The starting design was a nanobody modelled against a response regulator transcription factor from Actinomycetes, possibly a single domain of that protein.

Target sequence: MGAAREVLLAEPGLDREACAAVVAGAGLPRPPRAWPCELTDREVDVLRLAARGLTNRAIAGALGVAERTVGHHLAHVYDKTGRRTRAGAAVFAMEHGLLPG

Starting nanobody: QVQLVESGGGSVQAGGSLRLSCAASGTIFNYNPMGWFRQAPGKEREGVAALSYNGRTAYYADSVKGRFTVSLDNAKNTVYLQMNSLKPEDTALYYCAARLLVTGNYLDEGYYDYWGQGTQVTVSA

Backbone model:
Amino acid sequence: MGAAREVLLAEPGLDREACAAVVAGAGLPRPPRAWPCELTDREVDVLRLAARGLTNRAIAGALGVAERTVGHHLAHVYDKTGRRTRAGAAVFAMEHGLLPG
Amino acid sequence: QVQLVESGGGSVQAGGSLRLSCAASGTIFNYNPMGWFRQAPGKEREGVAALSYNGRTAYYADSVKGRFTVSLDNAKNTVYLQMNSLKPEDTALYYCAARLLVTGNYLDEGYYDYWGQGTQVTVSA
């Protein structure tokens, strides 16, 4: 399944499995077009900063948005990834290679 | 861990060309935007060129548009800055940098988290 978006949109139940299977690994010739779980660019930014331990207020400052907007993005991240906590979302980011190093 | 190493700097006459390279260790360029910055003596560091996380979009400072080209070689984990029609004003220490965030201004150094040591470019009149 090369085009994650096209594959992920075919089956609702399979979206979570395909989401978990999308891997950003060292050695890929180029990054995938789509983020896992249909995360948007903004949701990835919020997820990455949350995974680094920034508070919603700090994230809001870093992204130039209202703190409430950060909260909405985190809620969408939780819904899309199936994680229920910031620690769970951070583990998701690590598992999917979304954090450098 | 992320490590960035620039190379390819040197001295050249005005109108000449140089190609800078930035080699990265780790999984940096597959999922992280990168940029080239420069700092001339007595000046603040400024953004020169950048690539989006997937390498599909390039951004340039107005002062270098049409003369500089940024590109990515994923197989070598290396980003290049091709600098043509060089001017004495391009003389600076050139830095490669990478960032965690994929949104926001690509030429704003405040968004960049990982920095190389820099490579000197000197353009003689």

Numbering is sequential along each chain, not by an antibody scheme. All structures and outcomes here were computed, not measured in an assay.

CDR3 lay against the target's helices. Binder L100 packed on target R48, R52 and P100, while binder L101, V102 and T103 covered the patch around target D45. Binder Y31 in CDR1 and Y53 in CDR2 met the target loop around W35, and binder V2, I28 and Y114 rested on target P100. Each mutant was compared with its parent, the best design up to that point.

## L100E

L100E sharply lowered predicted affinity. The CDR3 leucine had packed on target R48, R52 and P100, and with glutamate no reliable complex emerged. An acid might seem suited to arginines, but their long stems also offer a nonpolar surface, which probably mattered more here.

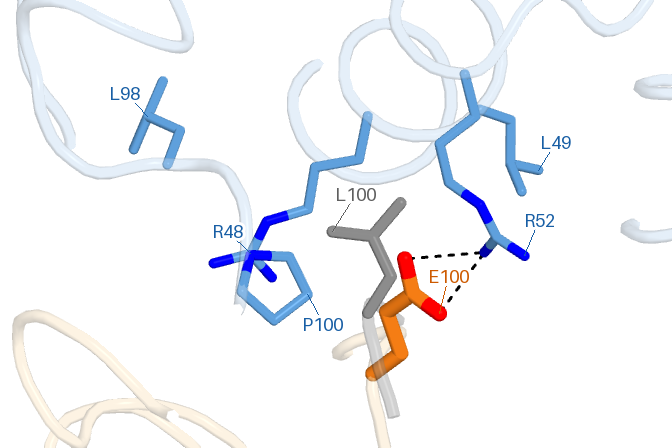
L100E near target R48, R52 and P100, with the old side chain in gray, the new one in orange and target residues in blue. Dashes in these pictures mark polar contacts in a single prediction; a bond that most other predictions lack is treated as absent in the text.

## D113W

D113W was predicted to bind more loosely than the parent. The CDR3 aspartate had no steady contact with the target, and the mutant could not be placed with confidence, so the contacts do not explain the loss.

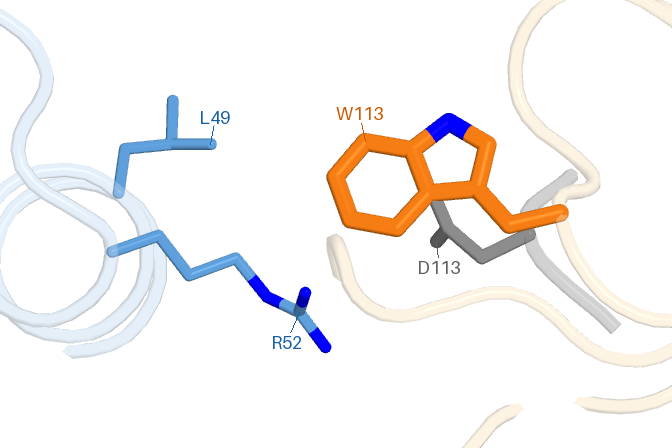
D113W beside target L49 and R52.

## Y53W

Y53W was a predicted improvement and became the parent. The CDR2 tyrosine had packed on target W35 and hydrogen-bonded to the backbone of target R33. Tryptophan gave up that bond but spread across target P32, R33, A34 and W35, suggesting that this loop rewards a broad ring. Binder R56 and N74 also gained hydrogen bonds to the target backbone.

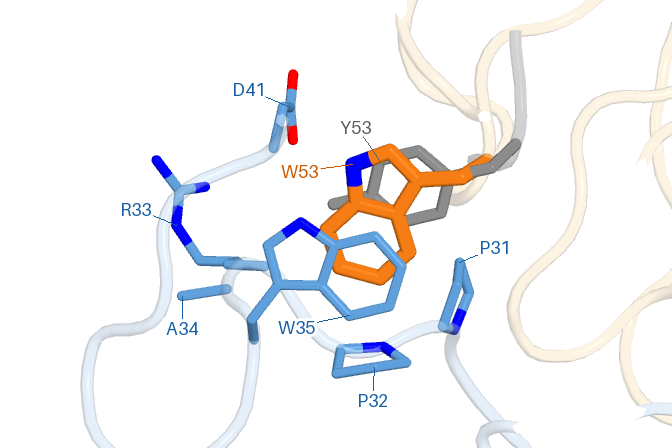
Y53W with the target loop from P31 to W35, and target D41.

## N30Y/Y111K/D113E

N30Y/Y111K/D113E bound better in the prediction, and all three substitutions were carried forward. In CDR1, Y30 traded the asparagine's hydrogen bond to the target G25 backbone for packing on target R33. In CDR3, K111 only grazed target A62, but E113 formed a salt bridge with target R52, plausibly because glutamate reaches farther than aspartate. The nanobody also shifted, giving binder F29, W53 and N74 new contacts with target R33. No single substitution can be credited from this result.

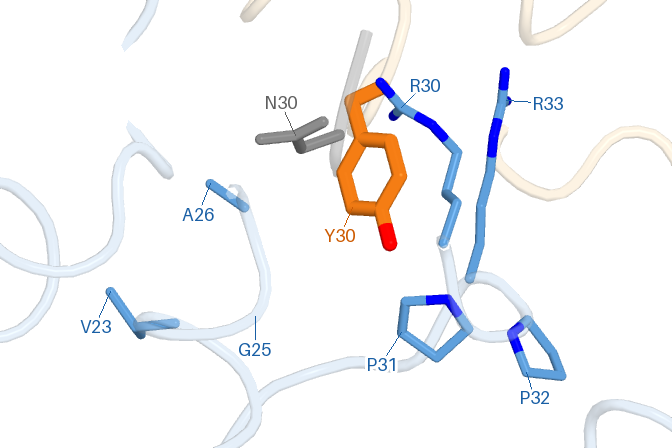
N30Y near target G25 and R33.

## R56T/K111R/Y114F

Predicted affinity was maintained with R56T/K111R/Y114F, and the parent was kept. Binder position 56 stayed off the target. R111 gained a hydrogen bond to the target A62 backbone, and binder N32 gained one to target R48. F114 still packed on target P100 but lacked the hydroxyl that had bonded to target R52. These changes may have cancelled, or each may have mattered little.

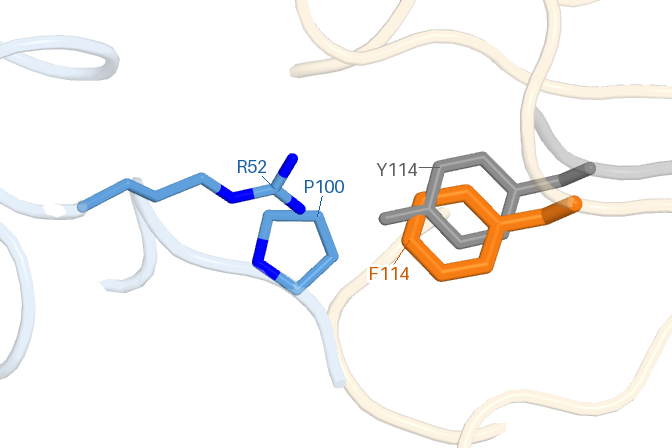
Y114F beside target R52 and P100.

## T27N/Y31L/N32Y

The CDR1 mutant T27N/Y31L/N32Y came out looser than the parent in the prediction. Binder L31 kept contact with target W35 and R48 but lost the tyrosine's packing on target G97 and L98. Binder Y32 packed on target R48 and P100, and binder N27 on target A24. However, the pose moved, and binder F29 and Y30 no longer packed on target R33. The new contacts apparently did not repay the old.

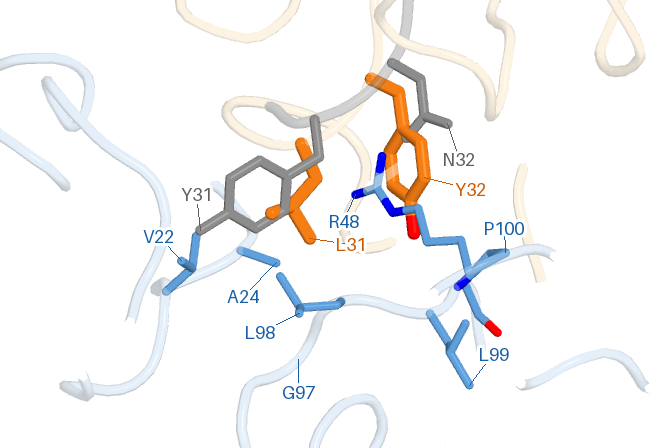
Y31L and N32Y among target R48, G97, L98 and P100.

## Y30R/R56E/L100F

Y30R/R56E/L100F was a predicted impairment. Binder F100 kept the leucine's contacts and added target L49 and L99, while binder E56 remained out of contact. The arginine at binder position 30 made a backbone hydrogen bond to target R33, but packing on that residue by binder positions 29 and 30 was lost. Replacing a ring with a positive charge beside an arginine may have been costly, though it was not tested alone.

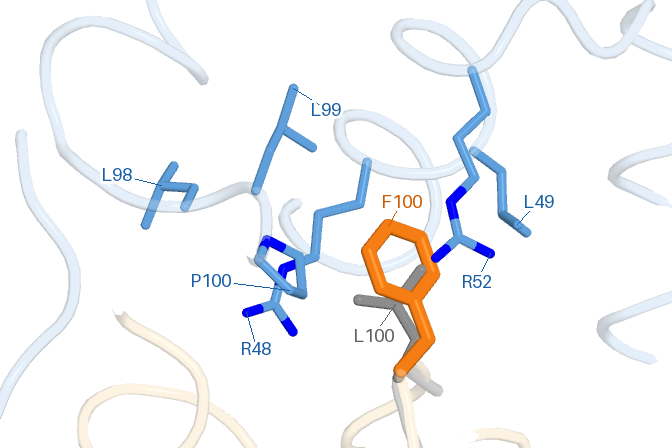
L100F among target R48, L49, R52, L99 and P100.

## Y31R/N32D/V102L

Y31R/N32D/V102L was predicted to bind far worse, with no dependable pose. In the parent, binder Y31 and V102 both packed on target W35, while binder N32 was only lightly engaged. Putting a charge in place of the ring, close to target R48, or crowding the valine's site could each have disrupted the fit.

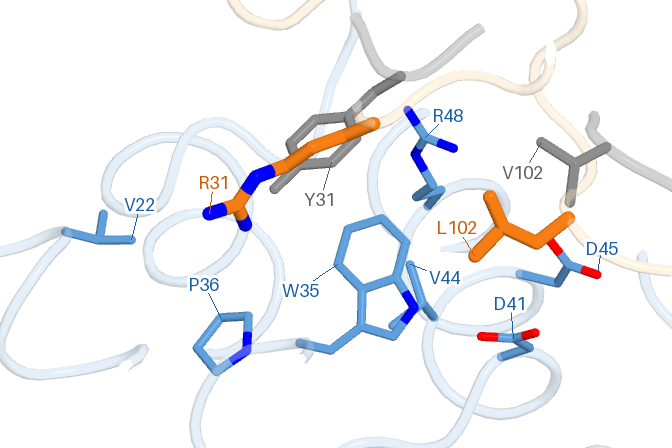
Y31R and V102L around target W35, D41, D45 and R48.

## T27W/F29D/Y30F

Predicted affinity decreased with T27W/F29D/Y30F. Binder W27 reached target P100, but binder I28 lost its packing there. Binder D29 dropped the phenylalanine's contacts with target R33 and formed no salt bridge, and binder F30 moved over to target L28, P29 and R30. Hydrogen bonds from binder W53 and N74 to target R33 also vanished, so a weakened hold on that arginine is a likely cause.

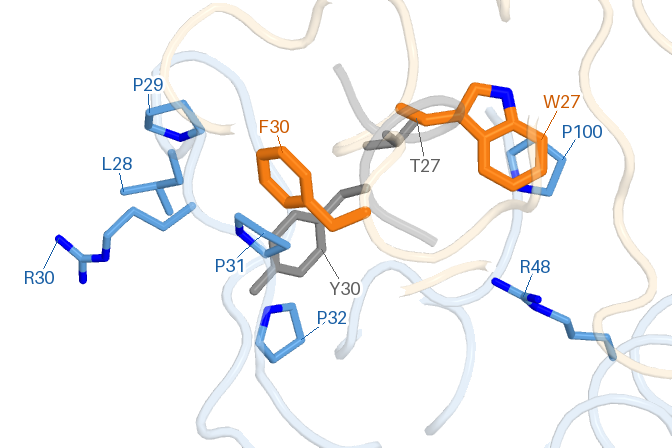
Y30F and T27W near target L28, P29, R30 and P100.

## F29T/Y31D/L101N

F29T/Y31D/L101N was expected to be much looser than the parent and yielded no confident complex. It removed the CDR1 rings that had packed on target R33 and W35, along with the CDR3 leucine that covered target L49 and L63. The smaller, polar replacements presumably left too little nonpolar surface to bury.

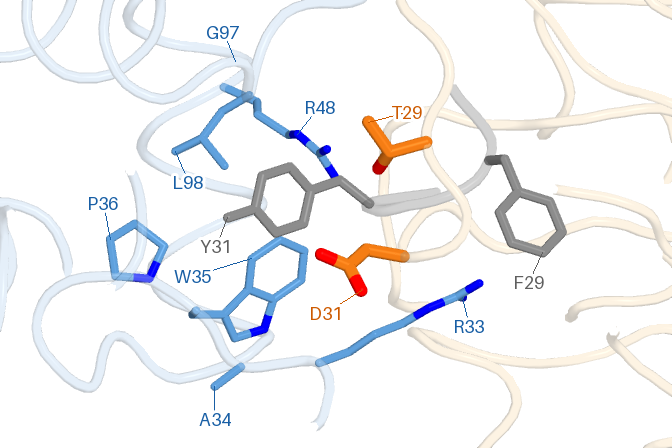
Y31D and F29T, laid onto the parent's pose, near target R33, W35 and R48.

## W53S/L101P/Y114A

W53S/L101P/Y114A was a large predicted setback, and its position on the target was uncertain. Serine removed the ring lying along target R33 to W35, and alanine removed the one touching target R52 and P100. Proline, which restricts the backbone, may also have distorted CDR3 where the leucine had met target D45, L49 and L63.

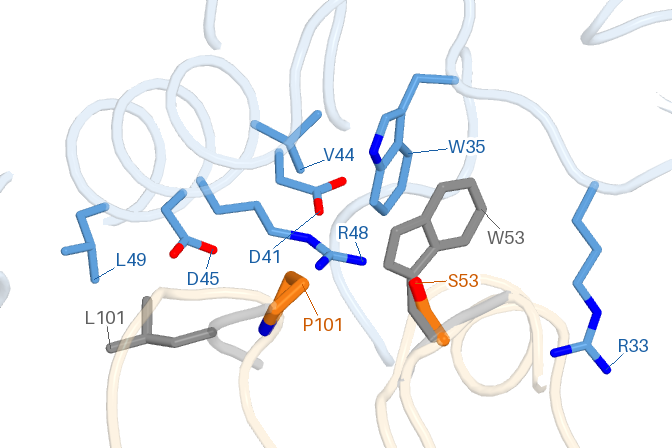
L101P and W53S, laid onto the parent's pose, near target W35, D45 and L49.

## W53A/N54D/R56Q

The CDR2 mutant W53A/N54D/R56Q bound worse in the model. Binder A53 still touched target W35 but lost the tryptophan's contacts with target R33, A34 and D41. Binder D54 packed on target R33 as the asparagine had, without a salt bridge, and binder Q56 just brushed target M1. The missing ring is the likeliest cause, given the earlier gain from Y53W alone.

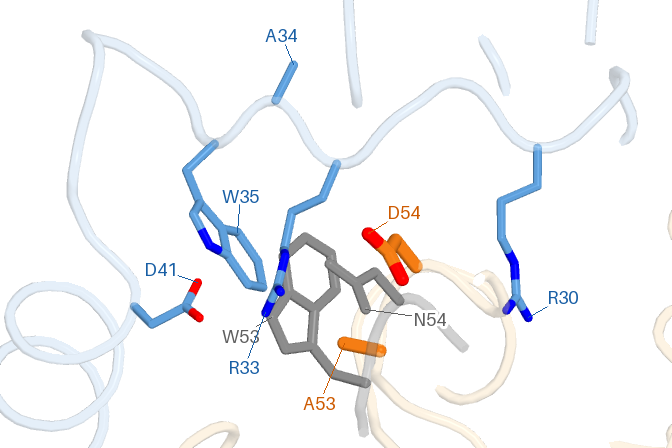
W53A and N54D beside target R33, A34, W35 and D41.

## Y31F/W53Y/L100W

Predicted affinity fell steeply with Y31F/W53Y/L100W. Binder F31 kept the tyrosine's contacts, but binder Y53 held only target W35 and D41, letting go of target R33 and A34. Binder W100 added packing on target L99 yet lost the backbone hydrogen bond to target R48. The pose shifted, and binder F29, Y30 and N74 lost contacts with target R33. Undoing Y53W probably contributed, and tryptophan may be too bulky for binder position 100.

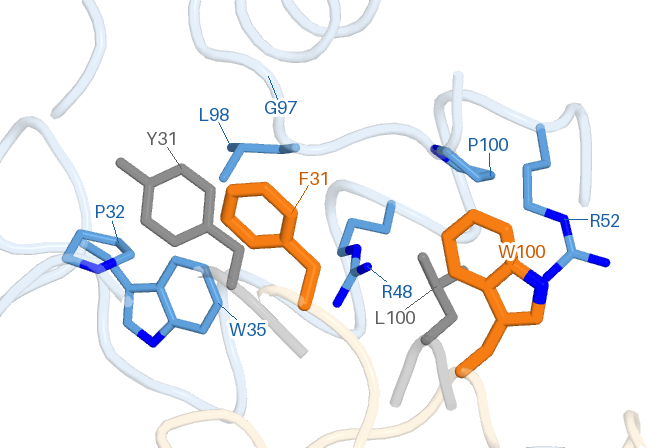
Y31F and L100W among target W35, R48, R52 and P100.

## L100I/L101I/Y106L

L100I/L101I/Y106L was predicted to be tighter than the parent and replaced it. The CDR3 isoleucines kept the leucines' partners: target R48, R52 and P100 for I100, and target D45, L49 and L63 for I101. Binder position 106 made no steady contact before or after. Elsewhere, binder Y30 gained a backbone hydrogen bond to target R33, and binder N32 bonded to target R48. Beta-branched side chains may have steadied the loop, but the local contacts do not show why the mutant gained.

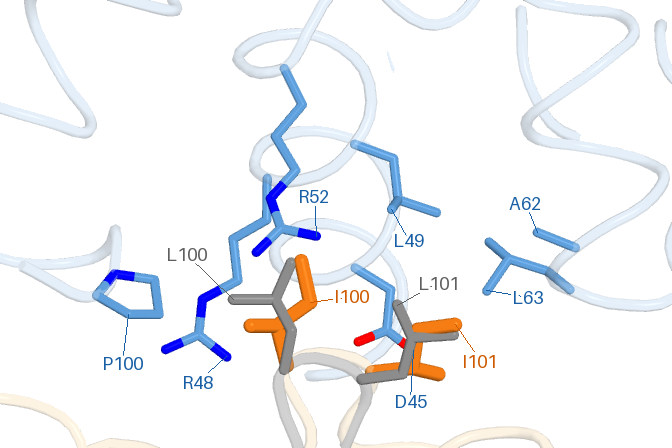
L100I and L101I against target D45, R48, L49, R52, L63 and P100.

## T103S

T103S was a probable impairment by the prediction. Serine kept the CDR3 threonine's hydrogen bonds to target R42 and D45 but lost its packing on target D41, R42 and D45. The pose moved, pulling binder Y30 off target R33. The threonine's methyl group appears to help seat the loop, which the hydroxyl alone did less well.

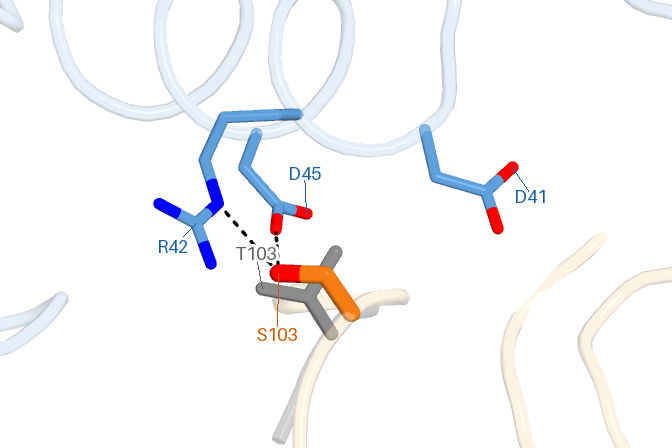
T103S beside target D41, R42 and D45.

## I28Y/N32Q/I100D

I28Y/N32Q/I100D bound far worse in the prediction. Binder D100 formed a salt bridge with target R52 but gave up the isoleucine's packing. Binder Y28 added contact with target L99, while binder Q32 lost the hydrogen bond to target R48. In the shifted pose, binder I101 also left target L49. Together with L100E, this suggests that a charge pair cannot replace nonpolar packing at binder position 100.

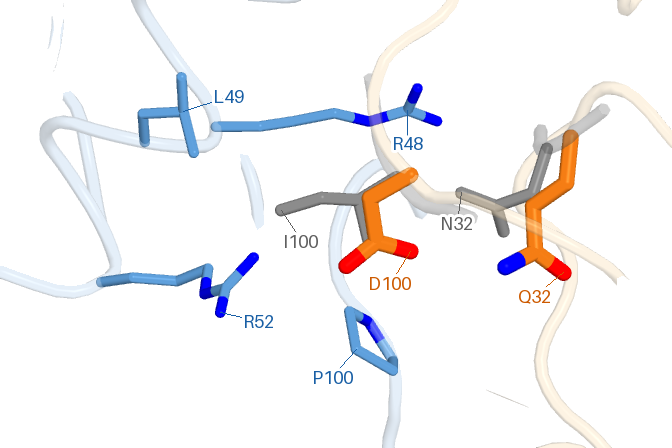
I100D and N32Q near target R48, L49, R52 and P100.

## T103Y

Predicted affinity dropped greatly with T103Y. Tyrosine packed on target D41 and R42 and kept the backbone bond to target D45, but the threonine's side-chain hydrogen bonds were gone. The nanobody moved, and binder Y30 and W53 lost contacts with target R33. The ring probably carried its hydroxyl too far out for a site suited to a short side chain.

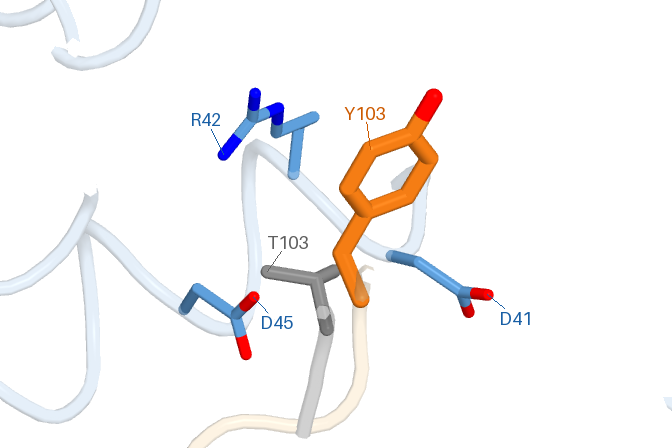
T103Y beside target D41, R42 and D45.

## E113G

E113G was modelled as much looser than the parent. Glycine removed the salt bridge to target R52 and made no steady contact of its own, and the pose shifted, taking binder Y30 off target R33. This single substitution supports a real role for the glutamate, although glycine may also have made CDR3 more flexible.

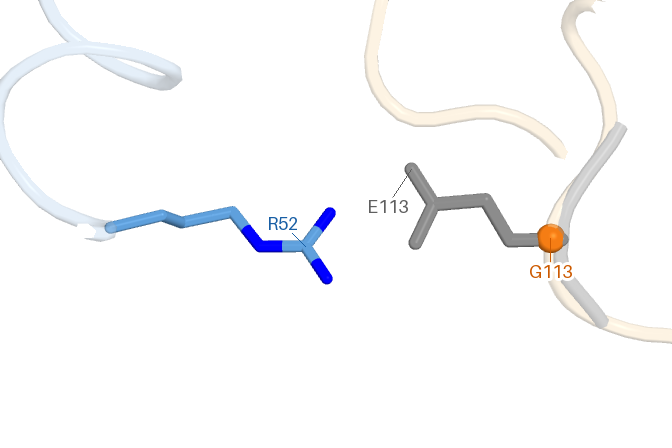
E113G beside target R52.

## T27R/Y30S/V102I

T27R/Y30S/V102I was a predicted step down. Binder I102 kept the valine's contacts and added target V44, and binder R27 packed on target G101. Binder S30, however, lost the tyrosine's hold on target R33. As the pose changed, binder W53 and N74 lost hydrogen bonds to that arginine too, which may have outweighed the added packing.

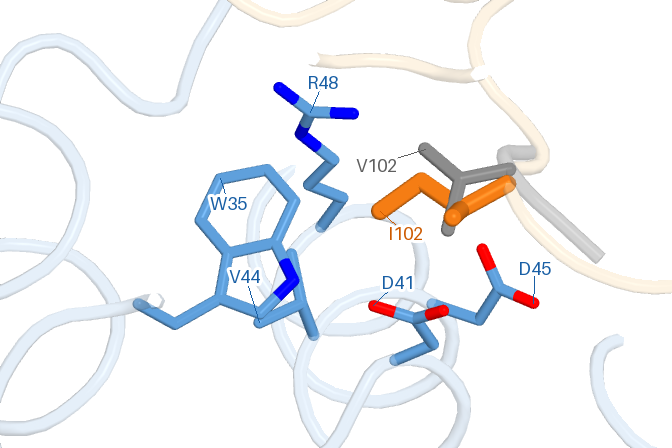
V102I among target W35, D41, V44, D45 and R48.

## The design and its target

The best design overall carried N30Y/Y53W/L100I/L101I/Y106L/Y111K/D113E. It was predicted to bind far better than the starting nanobody, with a confidently modelled interface.

Final nanobody: QVQLVESGGGSVQAGGSLRLSCAASGTIFYYNPMGWFRQAPGKEREGVAALSWNGRTAYYADSVKGRFTVSLDNAKNTVYLQMNSLKPEDTALYYCAARIIVTGNLLDEGKYEYWGQGTQVTVSA

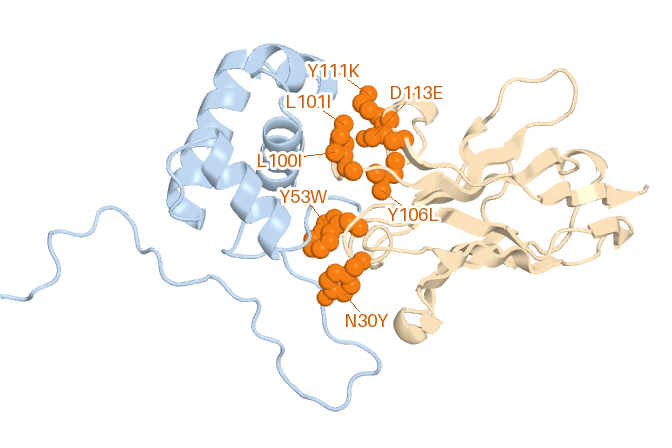
The final complex, with the target in pale blue, the binder in pale orange and side chains that differ from the start as orange spheres.

On the target's helices, the predictions favor medium-sized aliphatic side chains at binder positions 100 and 101, packing over target R48, L49, R52 and L63. They favor threonine at binder 103, which both packs and hydrogen-bonds at target R42 and D45, and glutamate at binder 113 to pair with target R52. Valine at binder 102 was retained, though its replacements were only tried in combination.

Along the target loop from R33 to W35, the predictions favor aromatic rings. The evidence is clearest for tryptophan at binder 53, while support for F29, Y30 and Y31 comes from mutants with several substitutions. Losing contact with target R33 repeatedly accompanied weaker predicted binding.

The predictions argue against acids at binder 100 despite the nearby arginines, against shrinking binder 53, against either serine or a bulky ring at binder 103, and against glycine or tryptophan at binder 113. Large rings at binder 100 appeared only in mutants predicted to be weaker, and added packing at one site was seldom favored when the rest of the interface moved to accommodate it.